The target is a bacterial GIY-YIG domain-containing protein.

Target sequence: MKYIYFLQSRKYNKYIYVGLTNNLKRRFSEHNSDKSKLSTAPYRPFTLIGYIALKVESKARELEQYFKSGSGRAFLKKRILPGEAQRA

Starting binder sequence: QLLARGGPVTITVDRRTGEVVVAVGDDPEALRRLAAERAENADLLPPAPDAPVSDEELARWREDARAYRDEVARRVGDEPFVIVVNPLAFRRQ

Modelled complex:
Amino acid sequence: MKYIYFLQSRKYNKYIYVGLTNNLKRRFSEHNSDKSKLSTAPYRPFTLIGYIALKVESKARELEQYFKSGSGRAFLKKRILPGEAQRA
Amino acid sequence: QLLARGGPVTITVDRRTGEVVVAVGDDPEALRRLAAERAENADLLPPAPDAPVSDEELARWREDARAYRDEVARRVGDEPFVIVVNPLAFRRQ
């Protein structure tokens, strides 16, 4: 199973991280670990605000790339991020 | 208006947890596996809100769930998928 997941920093609420994993629980724990070596470490701790689950890896990679793109981030900002954009 | 692709669509909104679930597909084994994985990951989601969600907030979440479904379906075609979001995660603070 593949998961495209969305993390929001509790410290910097405009920071949204998009990732892809085959083990959502382990990866989320890694992002929140004091010993995190991930690029997200300075923005800890994180809330899991959502994910997409599907079986086919090539489709999951397409979704990850989309949500990391300018168009995908604009969609996330409109629908997920706090503030006026979500309430418009 | 051309919303559903690749089979049946279910949108569920849980007022107690704030969880919005979109399930798309007609493969019973795939949907059963996706449901089992969702149950296994349920404790990763934010805790239930202290206050009830208004009918207006629920309507907005359903609209957002449909937009999510459409955006994902455009890219995965007939592949079964589940979207899980918790819009109350933004409001827990």

All structures and binding effects described here are computed, not measured.

The first candidate changes binder Asn41 to Ile and Ile83 to Gly. Asn41, in helix 1, hydrogen-bonds to target Tyr3 and touches Leu24, while Ile83, in strand 3, rests on target Ile52. The model suggests that the pair leaves affinity about where it was. Ile41 packs against target Tyr3, Leu24 and Tyr51, perhaps offsetting the lost hydrogen bond and glycine's scant contact. The starting sequence remains the working design.

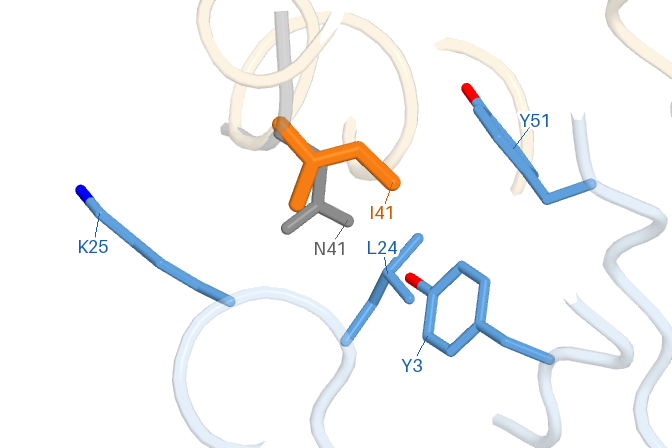
Asn41 to Ile near target Tyr3, Leu24, Lys25 and Tyr51, with the old side chain gray, the new one orange and target residues blue. The close-ups each come from a single predicted structure, whose polar contacts are dashed; only those that persist from model to model count as bonds in the text.

The next candidate changes binder Leu44 to Arg and Arg75 to His. Leu44, in helix 1, lies against target Leu24, Lys25 and Leu48; Arg75, in helix 2, against target Leu63 and Tyr66. If these substitutions are applied, binding is predicted to stay flat. Arg44 trades Leu24 for Phe28 and His75 keeps the same partners, so retained packing may compensate for polar contacts lost along helix 1. Neither is kept.

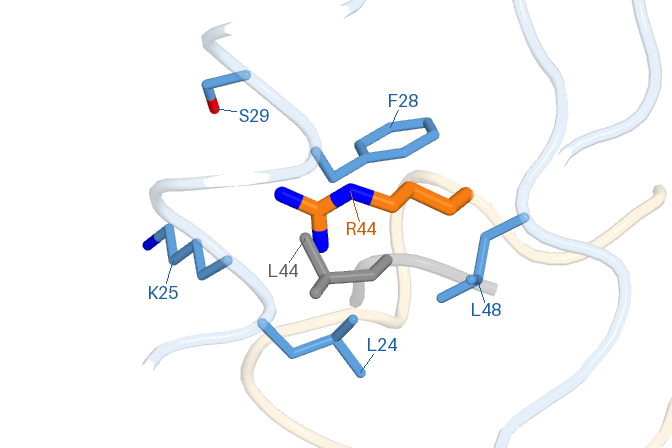
Leu44 to Arg near target Leu24, Lys25, Phe28 and Leu48.

Binder Arg33 to Glu comes with Trp61 to Tyr. Arg33, in helix 1, touches target Met1, and Trp61, in helix 2, has no steady target contact. Predicted binding after the change is improved. Glu33 keeps Met1 and forms a salt bridge with target Lys55, while Tyr61 stays off the interface. The charge pairing may help, but neither substitution is tested alone. Both enter the working design.

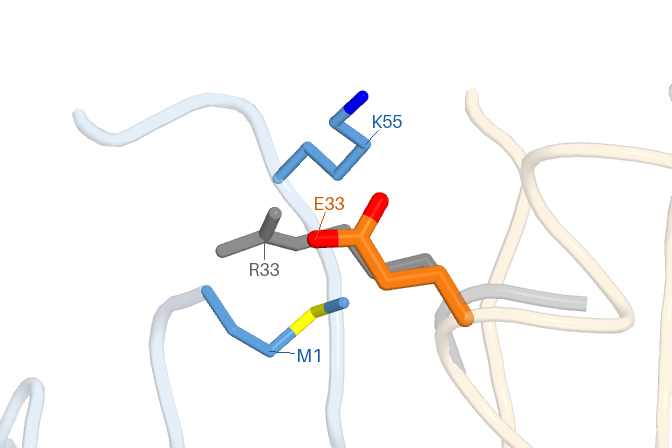
Arg33 to Glu beside target Met1 and Lys55.

Next, binder Tyr68 changes to Ala and Val82 to Glu. Tyr68, in helix 2, packs against target Ile52, Phe75 and Ile80; Val82, in strand 3, shares a backbone hydrogen bond with target Ala53. The model suggests that affinity is higher than before. Ala68 touches only Ile80, and Glu82 preserves the backbone bond. Removing the ring may let the helix settle, although the contacts do not clearly explain the gain. Both are carried forward.

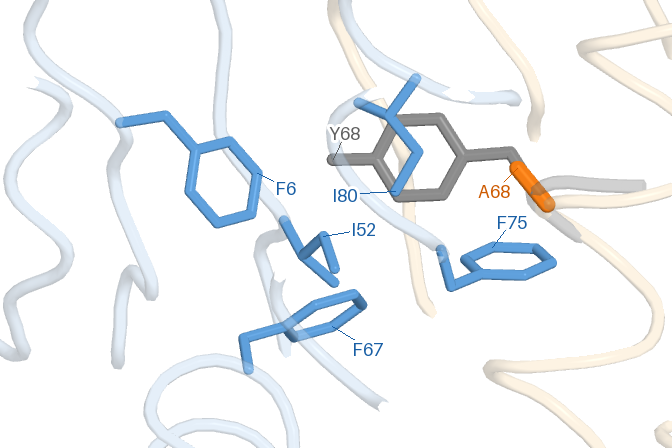
Tyr68 to Ala near target Ile52, Phe67, Phe75 and Ile80.

Binder Pro47 to Val and Val53 to Leu alter loop residues with no steady hold on the target. With both applied, binding is expected to stay level. The new side chains also make no lasting contact, which probably explains the indifference. The working design stands.

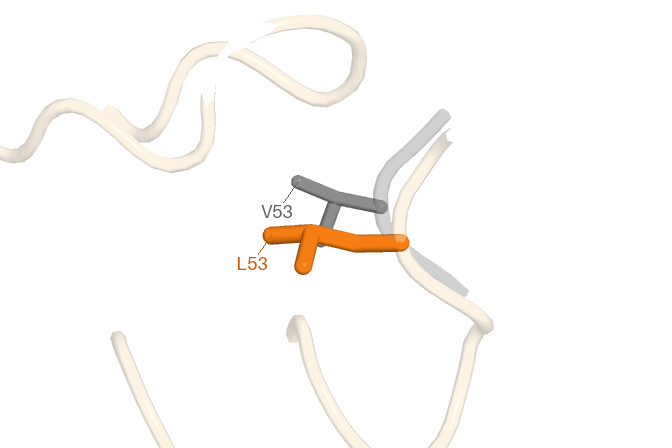
Val53 to Leu, with no target residue close enough to draw.

In binder strand 3, Val85 changes to Met and Asn86 to Ile. Val85 grazes target Ile49, Gly50 and Ile80, and Asn86 bonds backbone to backbone with Ile49. Computed binding is essentially unchanged. Met85 reaches Ile80, and Ile86 keeps the backbone bond, which needs no particular side chain. The pair is set aside.

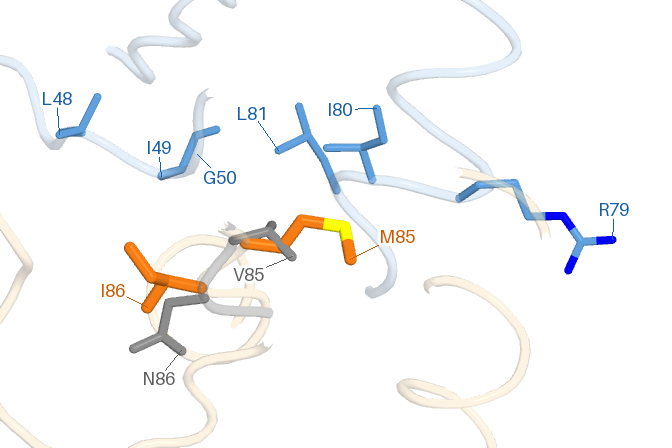
Val85 to Met and Asn86 to Ile near target Leu48, Ile49, Gly50 and Ile80.

Another candidate changes the binder loop residues Glu79 to Gln and Phe90 to Ile. Glu79 touches target Leu54 and Val56 and hydrogen-bonds to the Val56 backbone. Phe90 spans target Gln8, Ile16, Ile49, Leu81 and Gly83. The model puts affinity about where it was. Gln79 retains only packing on Val56, and Ile90 only Ile49 and Leu81, so the other contacts appear dispensable. Neither is adopted.

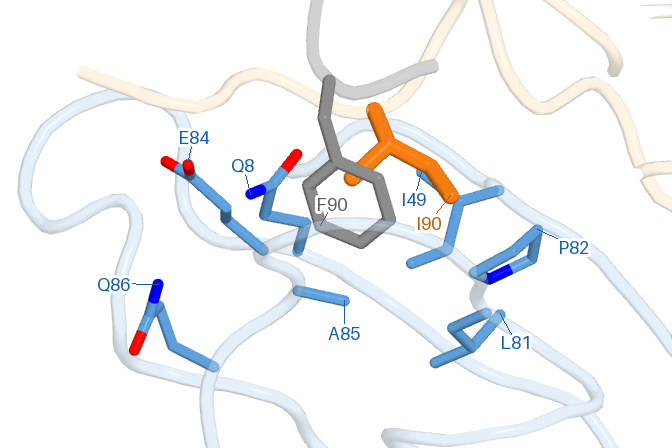
Phe90 to Ile near target Gln8, Ile49, Leu81 and Pro82.

Binder Glu40 to Phe is paired with Glu82 to Trp. Glu40, in helix 1, has a backbone hydrogen bond to target Lys25, and Glu82 has one to target Ala53. If both are made, binding is predicted to fall sharply. The bonds survive, and Phe40 adds packing on Lys25. Trp82, however, lies on target Met1 and Ala53, both of which binder Leu34 loses, suggesting that the ring crowds out helix 1. The candidate is dropped.

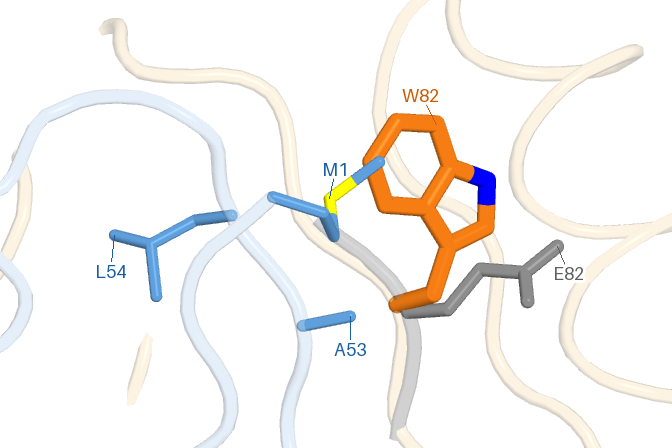
Glu82 to Trp beside target Met1, Ala53 and Leu54.

Binder Glu33 to Pro and Phe90 to Tyr affect the residue paired with target Lys55 and the ring resting on target Ile49 and Leu81. Predicted binding is reduced. Pro33 scarcely reaches target Met1 or Lys55, while Tyr90 keeps Gln8 and Ile49 and picks up Pro82. Proline may disturb helix 1, or the added hydroxyl may fit poorly. Neither is kept.

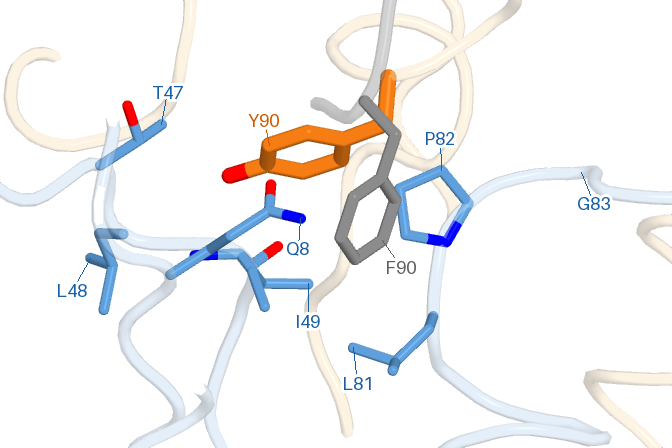
Phe90 to Tyr near target Gln8, Ile49, Leu81 and Pro82.

The following candidate changes binder Glu71 to Met and Phe81 to Arg. Glu71, in helix 2, hydrogen-bonds to target Tyr66 and packs on it and Phe75. Phe81, in strand 3, only brushes target Ala53 and Leu54. The model suggests far lower affinity. Met71 adds target Phe67 but cannot keep the hydrogen bond. Arg81 gains a backbone bond to Ala53, yet binder Glu33 and Leu34 leave target Met1. The lost bond or a shifted fit could be responsible, and the working design is retained.

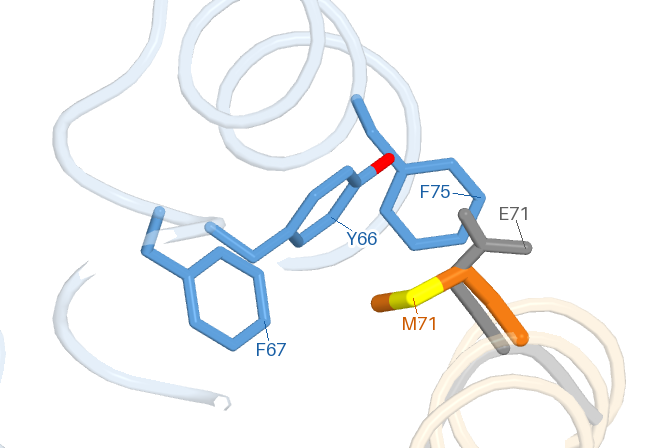
Glu71 to Met beside target Tyr66, Phe67 and Phe75.

In binder helix 2, Val72 changes to Trp and Arg75 to Trp. Val72 sits against target Ile52 and Leu63, and Arg75 against Leu63 and Tyr66. With these applied, binding is expected to drop steeply. Trp72 extends to target Phe67, Phe75 and Ile80, and Trp75 to Glu62, but binder Val76 loses its packing on target Leu54, Lys59 and Leu63. The large rings probably prop the helix away from its seat. Both are discarded.

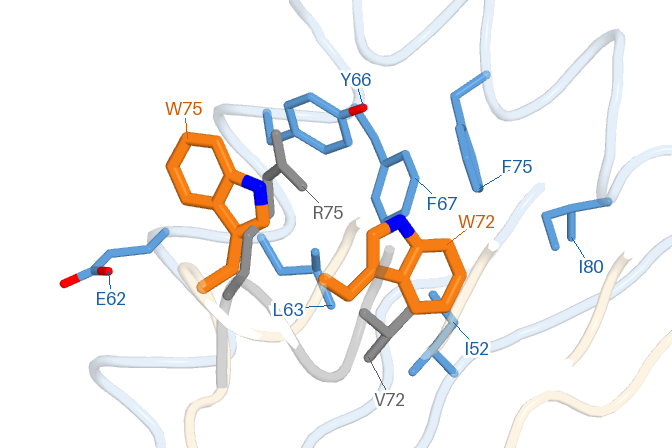
Val72 to Trp and Arg75 to Trp near target Ile52, Leu63, Tyr66 and Phe75.

Binder Glu63 to Asp accompanies Val85 to Ile. Glu63, in helix 2, now forms a salt bridge with target Arg79, and Val85 lightly touches target Ile80 and its surroundings. Computed binding is about the same. The shorter Asp63 loses the bridge, while Ile85 packs on Ile80. The loss may matter little because binder Asp64 also pairs with Arg79. The working design is unchanged.

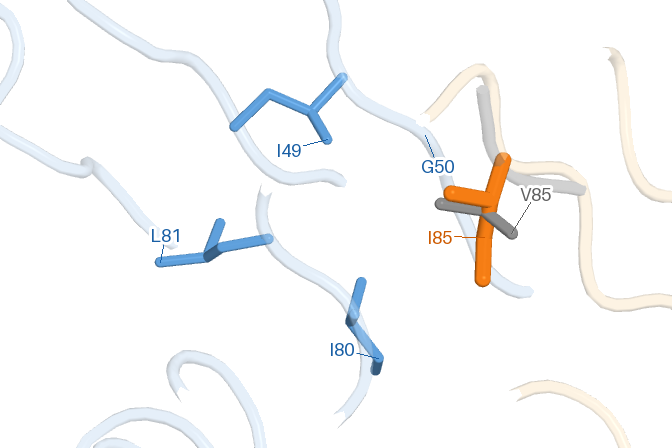
Val85 to Ile near target Ile49, Gly50, Ile80 and Leu81.

Next come binder Asp43 to Tyr and Phe90 to Met. Asp43, in helix 1, forms a salt bridge with target Lys25, and Phe90 covers the patch around target Ile49. The model suggests that affinity holds steady. Tyr43 packs against Lys25 instead, and Met90 touches target Gln8, Ile49, Pro82 and Gly83. Like isoleucine, methionine seems an adequate nonpolar stand-in for the ring. Neither is carried forward.

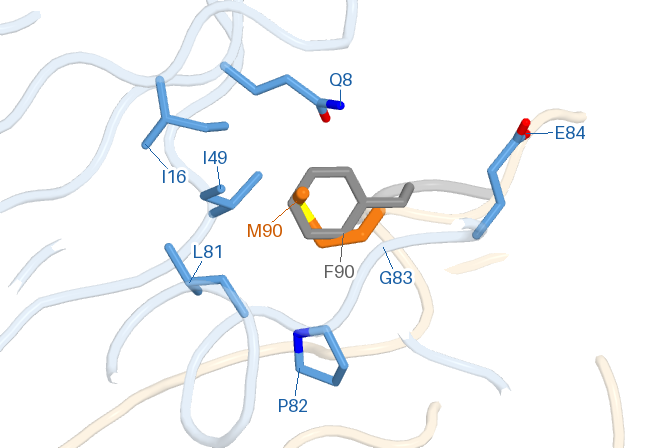
Phe90 to Met near target Gln8, Ile49, Pro82 and Gly83.

Binder Leu44 to His and Glu63 to Leu replace the residue lying on target Leu24, Lys25 and Leu48 and a partner of target Arg79. If both are applied, predicted binding goes down. His44 touches only Lys25 and Phe28, and Leu63 barely reaches Arg79. Earlier candidates tolerated losing Leu24 or this salt bridge, so the cost may come from histidine also leaving Leu48, or from the combined losses. The pair is not kept.

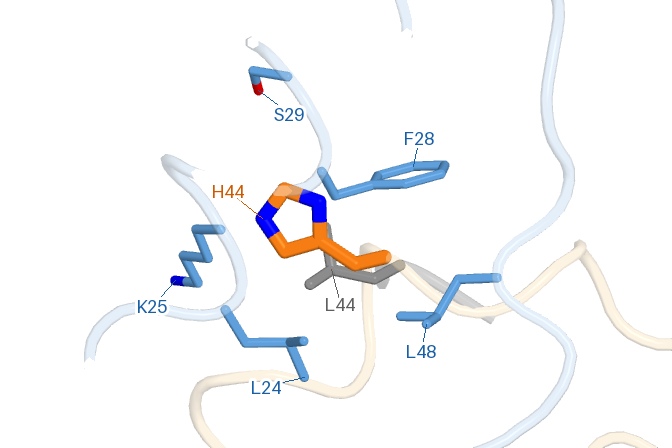
Leu44 to His near target Leu24, Lys25, Phe28 and Leu48.

Binder Pro80 to Phe is combined with Val85 to Ser. Pro80, in the loop before strand 3, skims target Ala53 and Leu54, and Val85 skims Ile49, Gly50 and Ile80. Modelled binding is reduced. Both replacements remain marginal contacts, while binder Glu79 loses target Leu54 and its bond to Val56, and binder Glu63 loses its salt bridge. Removing proline may loosen the loop, or serine may support the strand less well than nonpolar residues do. The candidate is set aside.

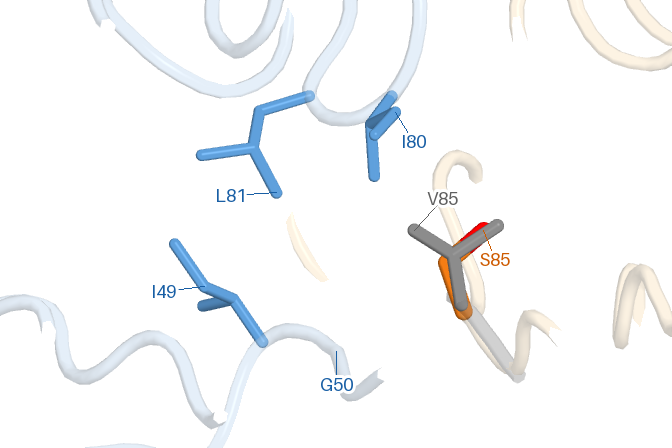
Val85 to Ser near target Ile49, Gly50, Ile80 and Leu81.

Binder Glu33 to Lys comes with Pro46 to Arg. Glu33 pairs with target Lys55, and Pro46, in a loop, rests on target Thr47. The model suggests that affinity stays about where it was. Lys33 loses the salt bridge and hardly touches target Met1, while Arg46 approaches the like-charged target Arg10. The contacts do not explain this tolerance, but it argues against the Lys55 bridge being essential. Neither is adopted.

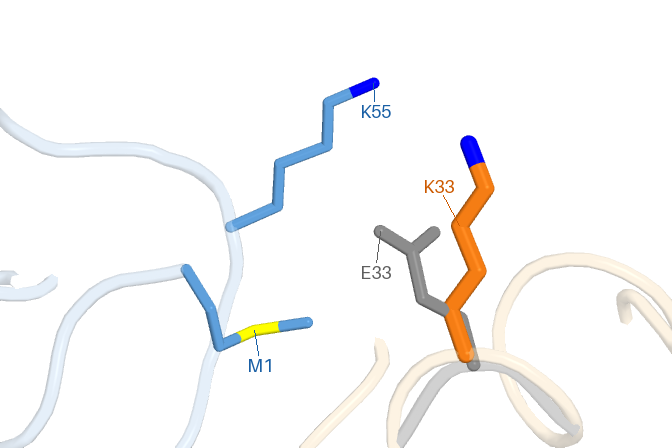
Glu33 to Lys beside target Met1 and Lys55.

The best design overall carries Arg33 to Glu, Trp61 to Tyr, Tyr68 to Ala and Val82 to Glu. It is predicted to bind far better than the starting binder, with a confidently modelled interface.

Final binder sequence: QLLARGGPVTITVDRRTGEVVVAVGDDPEALRELAAERAENADLLPPAPDAPVSDEELARYREDARAARDEVARRVGDEPFEIVVNPLAFRRQ

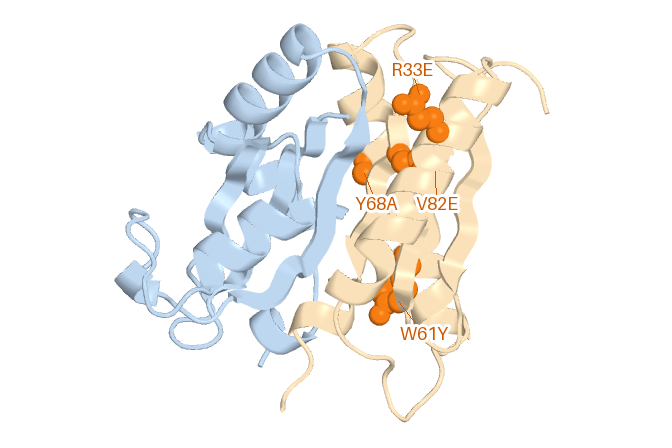
The final complex, with the target pale blue, the binder pale orange and side chains that differ from the start as orange spheres.

The predictions favor a binder that pairs its backbone with the target strand at Ile49, Tyr51 and Ala53, through binder positions 86, 84 and 82, with helices seated closely alongside. In helix 2, they favor compact nonpolar residues, Ala68, Val72 and Val76, over the surface formed by target Ile52, Leu54, Leu63 and Ile80, with binder Glu71 bonding to target Tyr66. In helix 1, they favor Leu34 on target Met1 and Ala53, and a side chain at 44 that reaches target Leu48. Nonpolar residues suit binder positions 85 and 90. Acidic residues at 33, 43 and 63 complement target Lys55, Lys25 and Arg79, though each of those bridges appears expendable.

The predictions disfavor added bulk that displaces existing packing, notably tryptophan at binder 82 or at 72 and 75 together. They also count against Met71 with Arg81, Pro33 with Tyr90, His44 with Leu63, and Phe80 with Ser85 in the binder. Because the substitutions come in pairs, these preferences apply more securely to the combinations than to any single residue.